Designing a minibinder against ribosomal protein bL21

The binder covers a surface of large ribosomal subunit protein bL21 made of several strands and their adjoining loops. It has 63 residues and lays two helices across this site. Structures and outcomes here are computed by a structural model, and none has been verified by measurement.

Target: MYAIIKTGGKQYRVTEGQMLKVEKLAQDVGQSVKFDDVLMVAAGDELHIGTPSVKDAAVTAEVVDQGRQAKIEIIKFKRRKHHMKRQGHRQDFTAVKITEIALGKAKKEVKTDGA

Starting binder: GSEEEEAELMRELEELEEMMFERTELIIRLKMSGAASKAEIENLMRILMEYVRQAEEIEAMLQ

Predicted structure:
Amino acid sequence: MYAIIKTGGKQYRVTEGQMLKVEKLAQDVGQSVKFDDVLMVAAGDELHIGTPSVKDAAVTAEVVDQGRQAKIEIIKFKRRKHHMKRQGHRQDFTAVKITEIALGKAKKEVKTDGA
Amino acid sequence: GSEEEEAELMRELEELEEMMFERTELIIRLKMSGAASKAEIENLMRILMEYVRQAEEIEAMLQ
């Protein structure tokens, strides 16, 4: 069983127990995060597609690390002897462990004929 | 070696994931707009399910 979620404008394919790096989240290490934007869930031979999210579906994860990707510094061509303006760009990430993929009360009408 | 085989399998998995993401969003868009018939949606879902199965096979080979 796995799901496709959307967070931070990006999509991720996730399964229970998986470690995943996502766009920075506000939660601290040890806190739980719930992803409600579940686009798809694959469960056995059933496929649940959202409109735009799968109703009553959620992916629960625990924050295991708050980290920082390599810093990207862009030095503007406009340089001055007495002052150099640097445009720093830092991309933070949050590492989470997927603890549960829940379907809630999803309908079971997507069957073998559809898959 | 097995390192080369694992790297190739990981590349294939990444490509499948991209196709699954694109197909999933396409199906959602068509369902919400009503631009596609029920039969067209079912066919697109069948293709997406094929990608799902292929990804599971690759993951089994990696583990």
């Amino acid at each position: 069983m796995y799901a496709i979620i959307k967070t931070g404008g990006k999509q991720y394919r996730v399964t229970e127990g998986q470690m995943l790096k996502v766009e920075k989240l506000a939660q601290d290490v040890g806190q739980s995060v719930k992803f409600d934007d579940v686009l798809m869930v694959a469960a056995g031979d059933e496929l649940h597609i959202g409109t735009p999210s799968v109703k009553d579906a959620a992916v629960t994860a625990e924050v295991v690390d708050q980290g920082r990707q390599a810093k990207i510094e862009i030095i503007k061509f406009k340089r001055r002897k007495h002052h150099m303006k640097r445009q720093g760009h830092r991309q933070d990430f949050t590492a989470v462990k997927i603890t549960e993929i829940a379907l809630g009360k999803a309908k079971k009408e997507v069957k073998t004929d559809g898959a | 070696g097995s390192e080369e085989e694992e790297a190739e399998l990981m590349r294939e998995l990444e490509e499948l994931e991209e196709m699954m993401f694109e197909r999933t969003e396409l199906i959602i868009r068509l369902k919400m707009s009503g631009a596609a018939s029920k039969a067209e949606i079912e066919n697109l879902m069948r293709i997406l399910m094929e990608y799902v199965r292929q990804a599971e096979e690759i993951e089994a080979m990696l583990q």

Each step makes replacements in the reference, the best design so far. Replaced residues always belong to the binder, and the partners they contact to the target.

1. In the starting binder, Glu17 (first helix) and Glu59 (second helix) form salt bridges with target Arg13, while Met45 (second helix) rests on Leu47 and Ile49. If E17D, M45R and E59D were the only differences, would binding remain the same? Prediction: No, it would increase. Both aspartates keep their salt bridges, and Asp59 adds a hydrogen bond to target Tyr2. Arg45 preserves the packing and bonds to the Leu47 backbone. These extra bonds probably help, and all three replacements enter the reference.

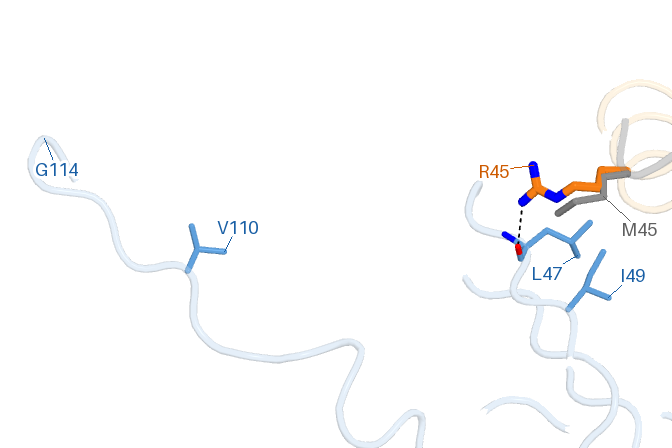
M45R beside target Leu47 and Ile49, with the old side chain gray, the new one orange and target residues blue. Dashes in these pictures mark polar contacts in a single prediction; the discussion ignores those that don't recur across predictions.

2. Phe21, in the first helix, covers target Ile4, Gln11, Tyr12 and Arg13. Arg45 bonds to Leu47, and Val52, in the second helix, touches Tyr2 and Ala42. How would you classify binding after F21I, R45Y and V52A? Prediction: Decreased. Ile21 misses Arg13, Tyr45 packs without the backbone bond, and the smaller Ala52 misses Ala42. Any of these losses could be responsible.

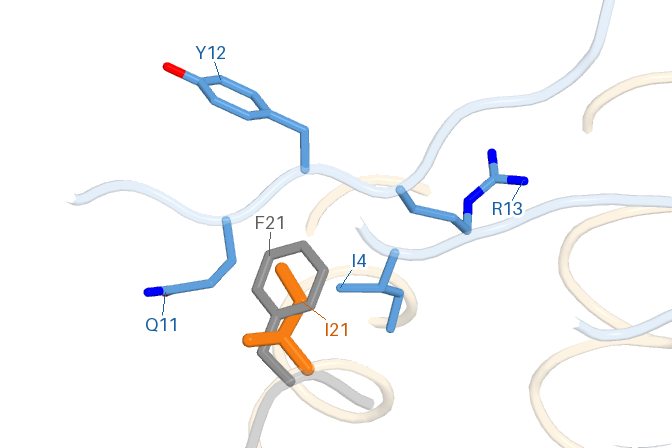
F21I with target Ile4, Gln11, Tyr12 and Arg13.

3. Asp17 pairs with target Arg13, Phe21 spans the patch beside it, and Glu56, in the second helix, lies against Tyr2. Should the combination D17E, F21L and E56M be avoided? Prediction: Yes, binding drops. Glu17 and Met56 keep their predecessors' contacts, but Leu21 reaches only Ile4 and Gln11. Thinner coverage of this patch may contribute.

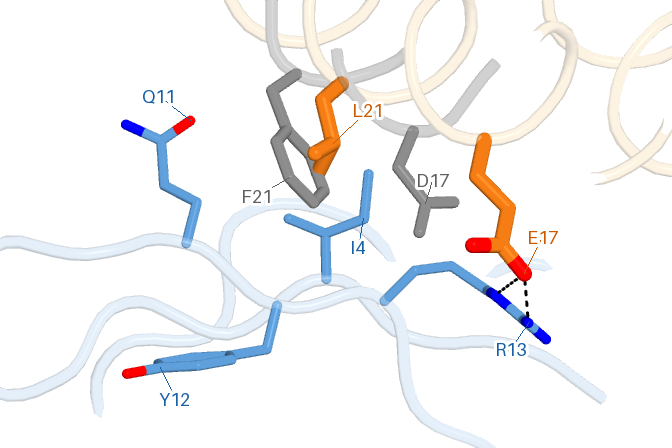
F21L and D17E with target Ile4, Gln11, Tyr12 and Arg13.

4. Thr24, in the first helix, touches target Leu39 and Met40, while Asp17 and Arg45 bond to Arg13 and Leu47. Would D17W, T24I and R45V leave binding the same? Prediction: No, it would decrease greatly. Trp17 packs widely but has no charge to offer Arg13, Ile24 trades Leu39 for Ile4, and Val45 lets go of Leu47. Hydrophobic contact seems a poor substitute for the lost polar bonds.

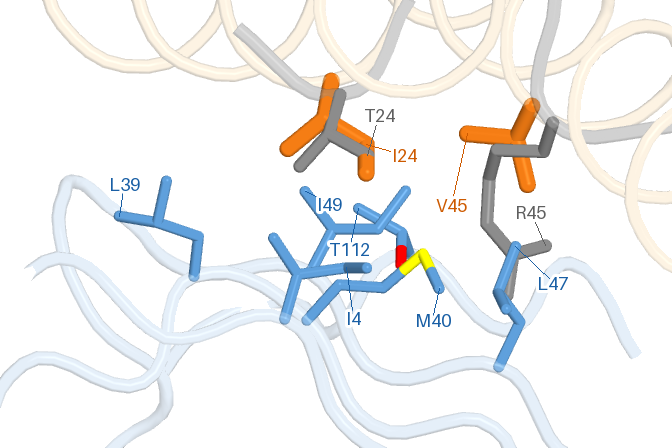
T24I and R45V near target Ile4, Leu39, Met40, Leu47 and Ile49.

5. Asp17 and Asp59 share target Arg13, and Thr24 sits against Leu39 and Met40. Is binding increased, decreased or unchanged by D17E, T24W and D59Y? Prediction: Greatly decreased. The model finds no reliable placement for the binder, so new contacts are unknown. Tryptophan may be too bulky for threonine's place, and tyrosine cannot form a salt bridge.

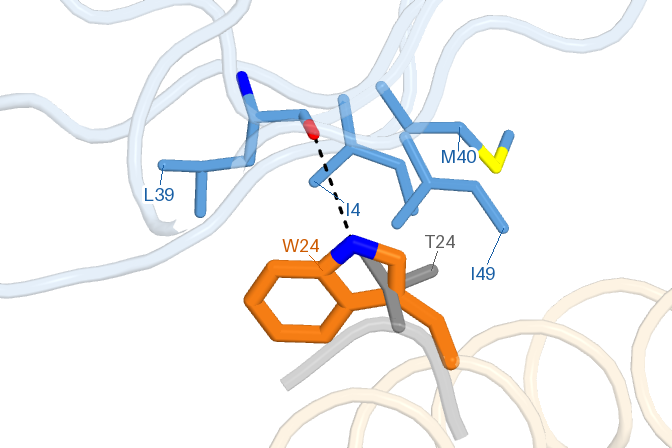
T24W near target Ile4, Leu39, Met40 and Ile49.

6. In the first helix, Leu13 and Asp17 meet target Arg13, and Ile28 nestles among Leu39, Ile49, Gly50 and Pro52. Should L13Q, D17A and I28H together be avoided? Prediction: Yes, binding drops. Gln13 hydrogen-bonds to Arg13, but the salt bridges from positions 17 and 59 both disappear. His28 exchanges its packing for a bond to the Gly50 backbone. The new bonds apparently fail to repay these losses.

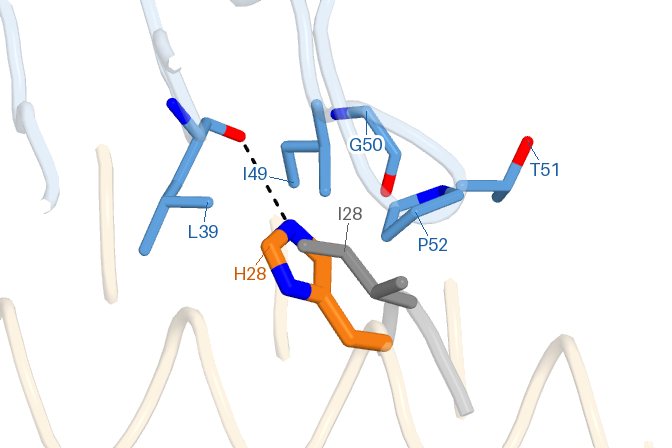
I28H with target Leu39, Ile49, Gly50 and Pro52.

7. Along the second helix, Arg45 bonds to target Leu47, while Ala55 and Glu56 bond to Tyr2 through their backbones. Would binding stay the same with R45Q, A55Q and E56D? Prediction: No, it would decrease. Gln45 packs without the hydrogen bond, and Gln55 leaves Tyr2, although Asp56 still bonds to it. Weaker anchoring at both ends of this stretch is a plausible cause.

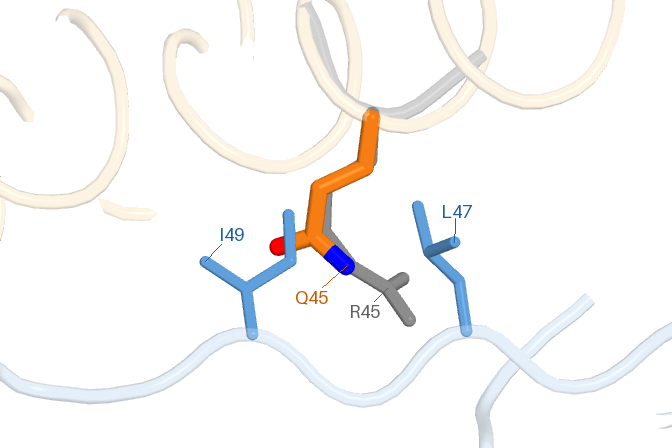
R45Q with target Leu47 and Ile49.

8. Asp17, Phe21 and Asp59 all contact target Arg13, and Asp59 also bonds to Tyr2. Classify the effect of D17E, F21I and D59E on binding. Prediction: Decreased. Both salt bridges survive, but Glu59 loses Tyr2 and Ile21 touches only Ile4 and Gln11. The shorter aspartate may be better placed to serve two partners.

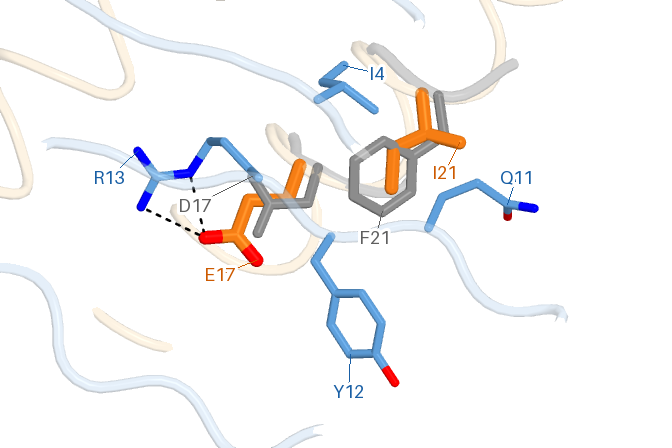
F21I and D17E with target Ile4, Gln11, Tyr12 and Arg13.

9. Ile28 fills the patch around target Leu39 and Ile49. In the second helix, Leu48 touches Leu47 and Ile49, and Val52 touches Tyr2 and Ala42. Should the set I28T, L48F and V52L be avoided? Prediction: Yes, binding drops. Thr28 bonds to the Gly50 backbone but retains packing only with Pro52. Phe48 swaps Ile49 for Ile4 and Met40, and Leu52 loses Ala42. As in step 6, a polar residue at 28 may leave hydrophobic surface poorly covered.

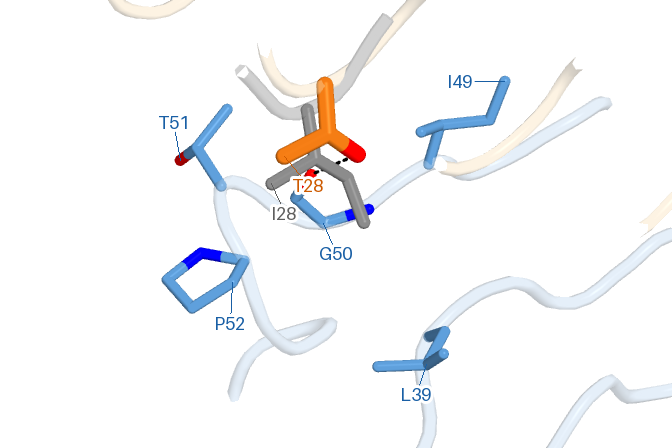
I28T with target Leu39, Ile49, Gly50 and Pro52.

10. Glu25, in the first helix, pairs with target Lys6 and bonds to Gln11. Leu13 touches Arg13, and Val52 touches Tyr2 and Ala42. Would L13F, E25Q and V52I leave binding the same? Prediction: No, it would decrease. Phe13 keeps its contact and Ile52 adds Met40, but neutral Gln25 loses the Lys6 salt bridge. Binder Asp59 also loses both its bonds, so polar losses probably outweigh the added packing.

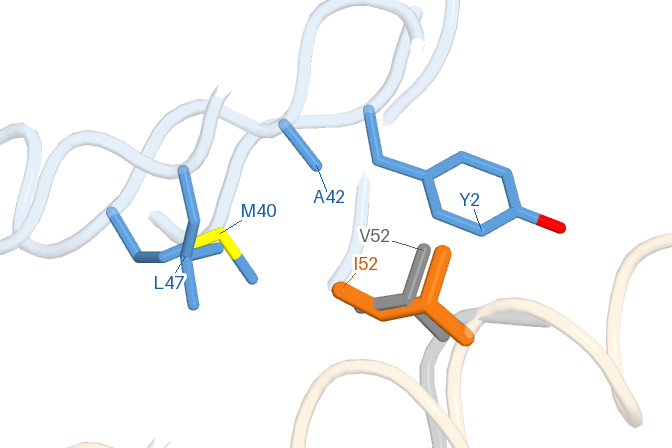
V52I with target Tyr2, Met40, Ala42 and Leu47.

11. Gly1, at the binder's tip, and Glu15, in the first helix, have no stable partners, while Glu56 lies against target Tyr2. How would you classify binding after G1S, E15R and E56K? Prediction: Increased. Ser1 and Arg15 stay clear of the target, and Lys56 keeps the same hold on Tyr2, so contacts do not explain the gain. Making this acidic binder less negative might help. All three replacements join the reference.

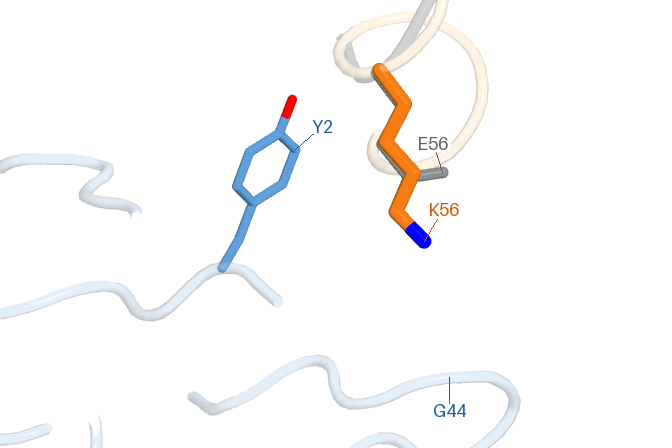
E56K with target Tyr2 and Gly44.

12. Phe21 covers the patch around target Ile4, Ile27 in the first helix leans on Ile49, and Asp59 links Tyr2 and Arg13. Should F21Y, I27K and D59S together be avoided? Prediction: Yes, binding drops steeply. No dependable complex emerges. An added hydroxyl at 21, a charge beside Ile49 and the removal of an acid from Arg13 are all possible causes.

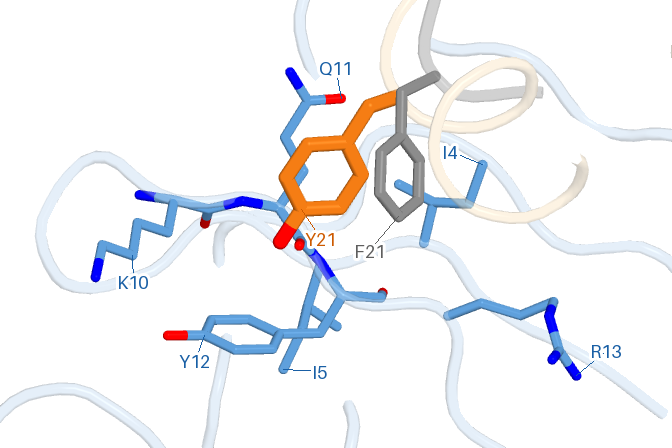
F21Y, with the variant laid onto the earlier design's pose, near target Ile4, Gln11, Tyr12 and Arg13.

13. In the first helix, Phe21 contacts target Ile4, Gln11, Tyr12 and Arg13, Arg23 has no regular partner, and Lys31 touches Thr51 and bonds to the Ile49 backbone. Would F21I, R23Q and K31M leave binding the same? Prediction: No, it would increase. Ile21 keeps all but Arg13, and Gln23 remains free. Met31 gives up the bond but packs against Ile49 and Thr51, while binder Thr24 gains Ile4 and Met40. Better hydrophobic coverage may explain this. F21I also appears in the weaker designs of steps 2 and 8, so its companions evidently matter. All three are carried forward.

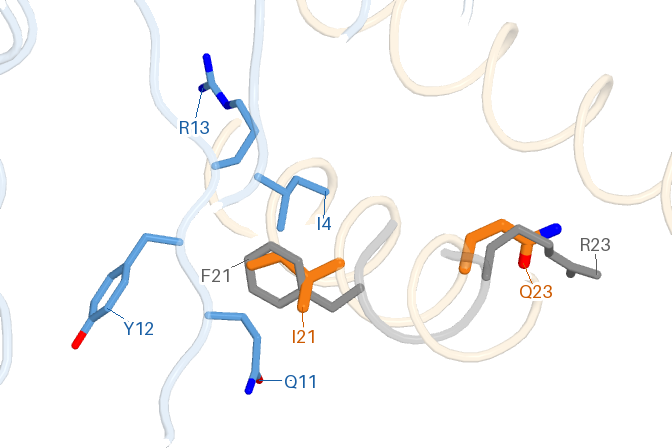
F21I and R23Q with target Ile4, Gln11, Tyr12 and Arg13.

14. Asp17 pairs with target Arg13, Ile21 touches Ile4, Gln11 and Tyr12, and Met49, in the second helix, rests on Asp45 and Leu47. Classify the effect of D17E, I21M and M49Y on binding. Prediction: Greatly decreased. Glu17 keeps the salt bridge, Met21 adds Arg13, and Tyr49 adds a hydrogen bond to Asp45. Binder Thr24 loses Ile4, but the contacts hardly account for so large a fall.

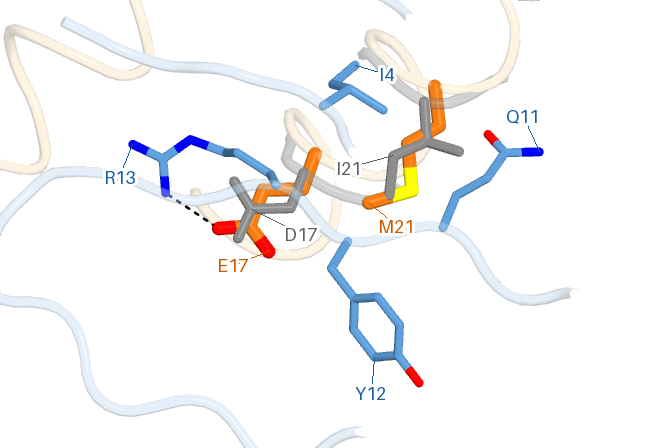
I21M and D17E with target Ile4, Gln11, Tyr12 and Arg13.

15. Glu25 bonds to target Gln11, Arg45 to Leu47, and Lys56 now to both Tyr2 and the Gly44 backbone. Should the combination E25R, R45Q and K56P be avoided? Prediction: Yes, binding drops sharply. All these hydrogen bonds vanish, and Arg25 only grazes Gln11. Proline, which lacks a backbone amide hydrogen, probably also distorts the second helix.

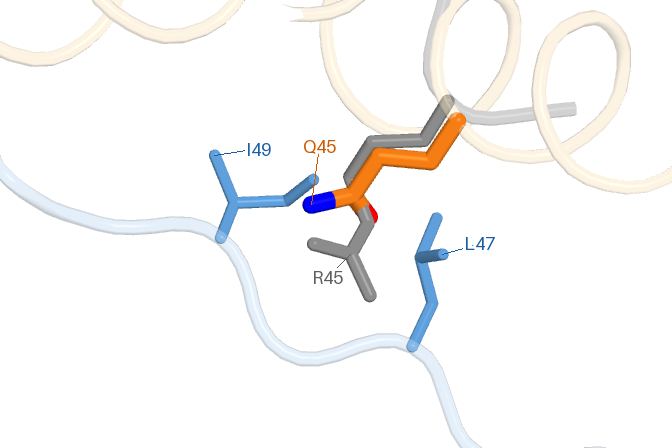
R45Q with target Leu47 and Ile49.

16. Ile28 touches target Leu39, Ile49 and Pro52, Arg45 bonds to Leu47, and Ala55 to Tyr2. Would binding stay the same with I28R, R45Y and A55P? Prediction: No, it would decrease greatly. Arg28 keeps much of the packing and bonds to the Gly50 and Pro52 backbones. However, Tyr45 loses its bond, Pro55 scarcely meets Tyr2, and binder Glu25 leaves Gln11. A helix strained by proline and a charge on a hydrophobic patch may both contribute.

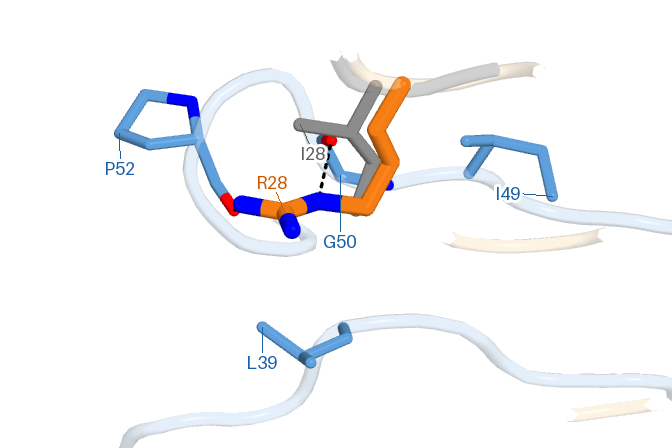
I28R with target Leu39, Ile49, Gly50 and Pro52.

17. Leu13 brushes target Arg13, Met20 in the first helix packs against it, and Ile21 covers Ile4, Gln11 and Tyr12. Is binding increased, decreased or unchanged by L13D, M20S and I21F? Prediction: Greatly decreased. The binder sits differently, and none of the new residues holds a lasting contact. Earlier references accommodate Phe21, so the two small polar replacements are likelier causes.

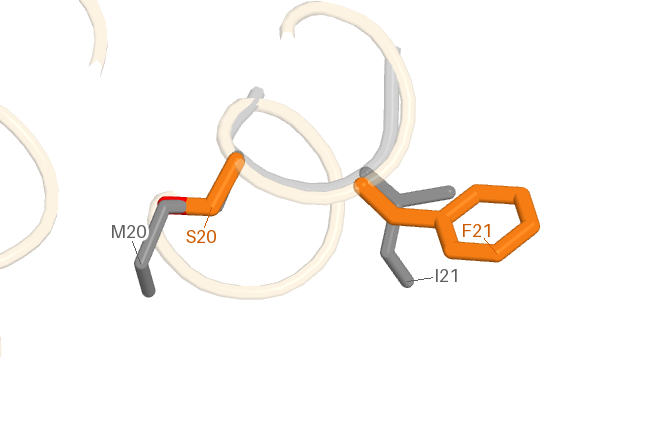
I21F and M20S, with the old binder laid onto the new pose and no target residue close enough to draw.

18. Asp17 and Met20 contact target Arg13, and Ile27 touches Ile49. Should D17S, M20D and I27W together be avoided? Prediction: Yes, binding drops heavily. The model cannot place this binder with confidence. Arg13 may be left without both an acid and its hydrophobic support, and tryptophan may crowd Ile49.

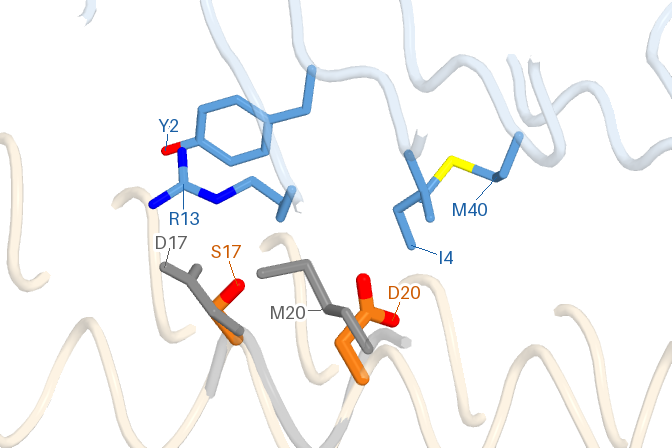
M20D and D17S, with the variant laid onto the earlier design's pose, near target Tyr2, Ile4, Arg13 and Met40.

The best design is that of step 13, which includes the replacements from steps 1 and 11. It is predicted to bind far better than the start, with a confidently modelled interface.

Final binder: SSEEEEAELMRELERLDEMMIEQTELIIRLMMSGAASKAEIENLRRILMEYVRQAKEIDAMLQ

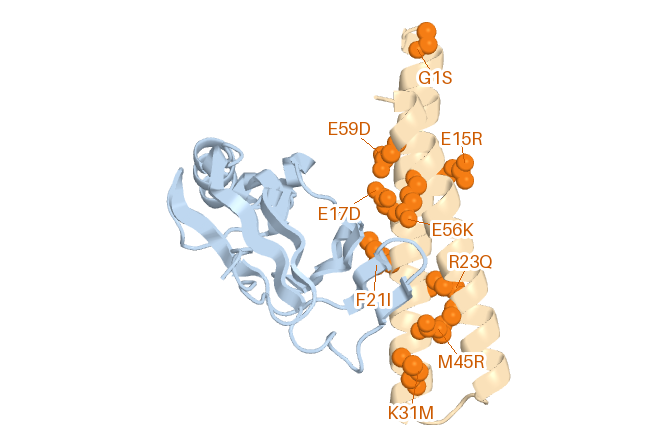
The whole final complex, with the target pale blue, the binder pale orange and side chains that differ from the start as orange spheres.

Because replacements always come in groups, the preferences at single positions are inferences. Around target Arg13, the predictions favor aspartates at binder positions 17 and 59, with Met20 packed alongside. Target Tyr2 is best met by Val52, the backbones of Ala55 and Lys56, and Asp59. At the other polar anchors, they favor binder Arg45 for the Leu47 backbone and Glu25 for Gln11.

Across the target's hydrophobic surface, the predictions favor moderately sized side chains: isoleucine or phenylalanine at 21 over Ile4, a compact Thr24 by Leu39 and Met40, Ile27, Ile28, Met31 and Met32 along Ile49 to Pro52, and Leu48 and Met49 against Leu47. They disfavor designs with proline in the second helix, tryptophan at 17, 24 or 27, polar residues at 20 or 28, or no acid at 17 or 59.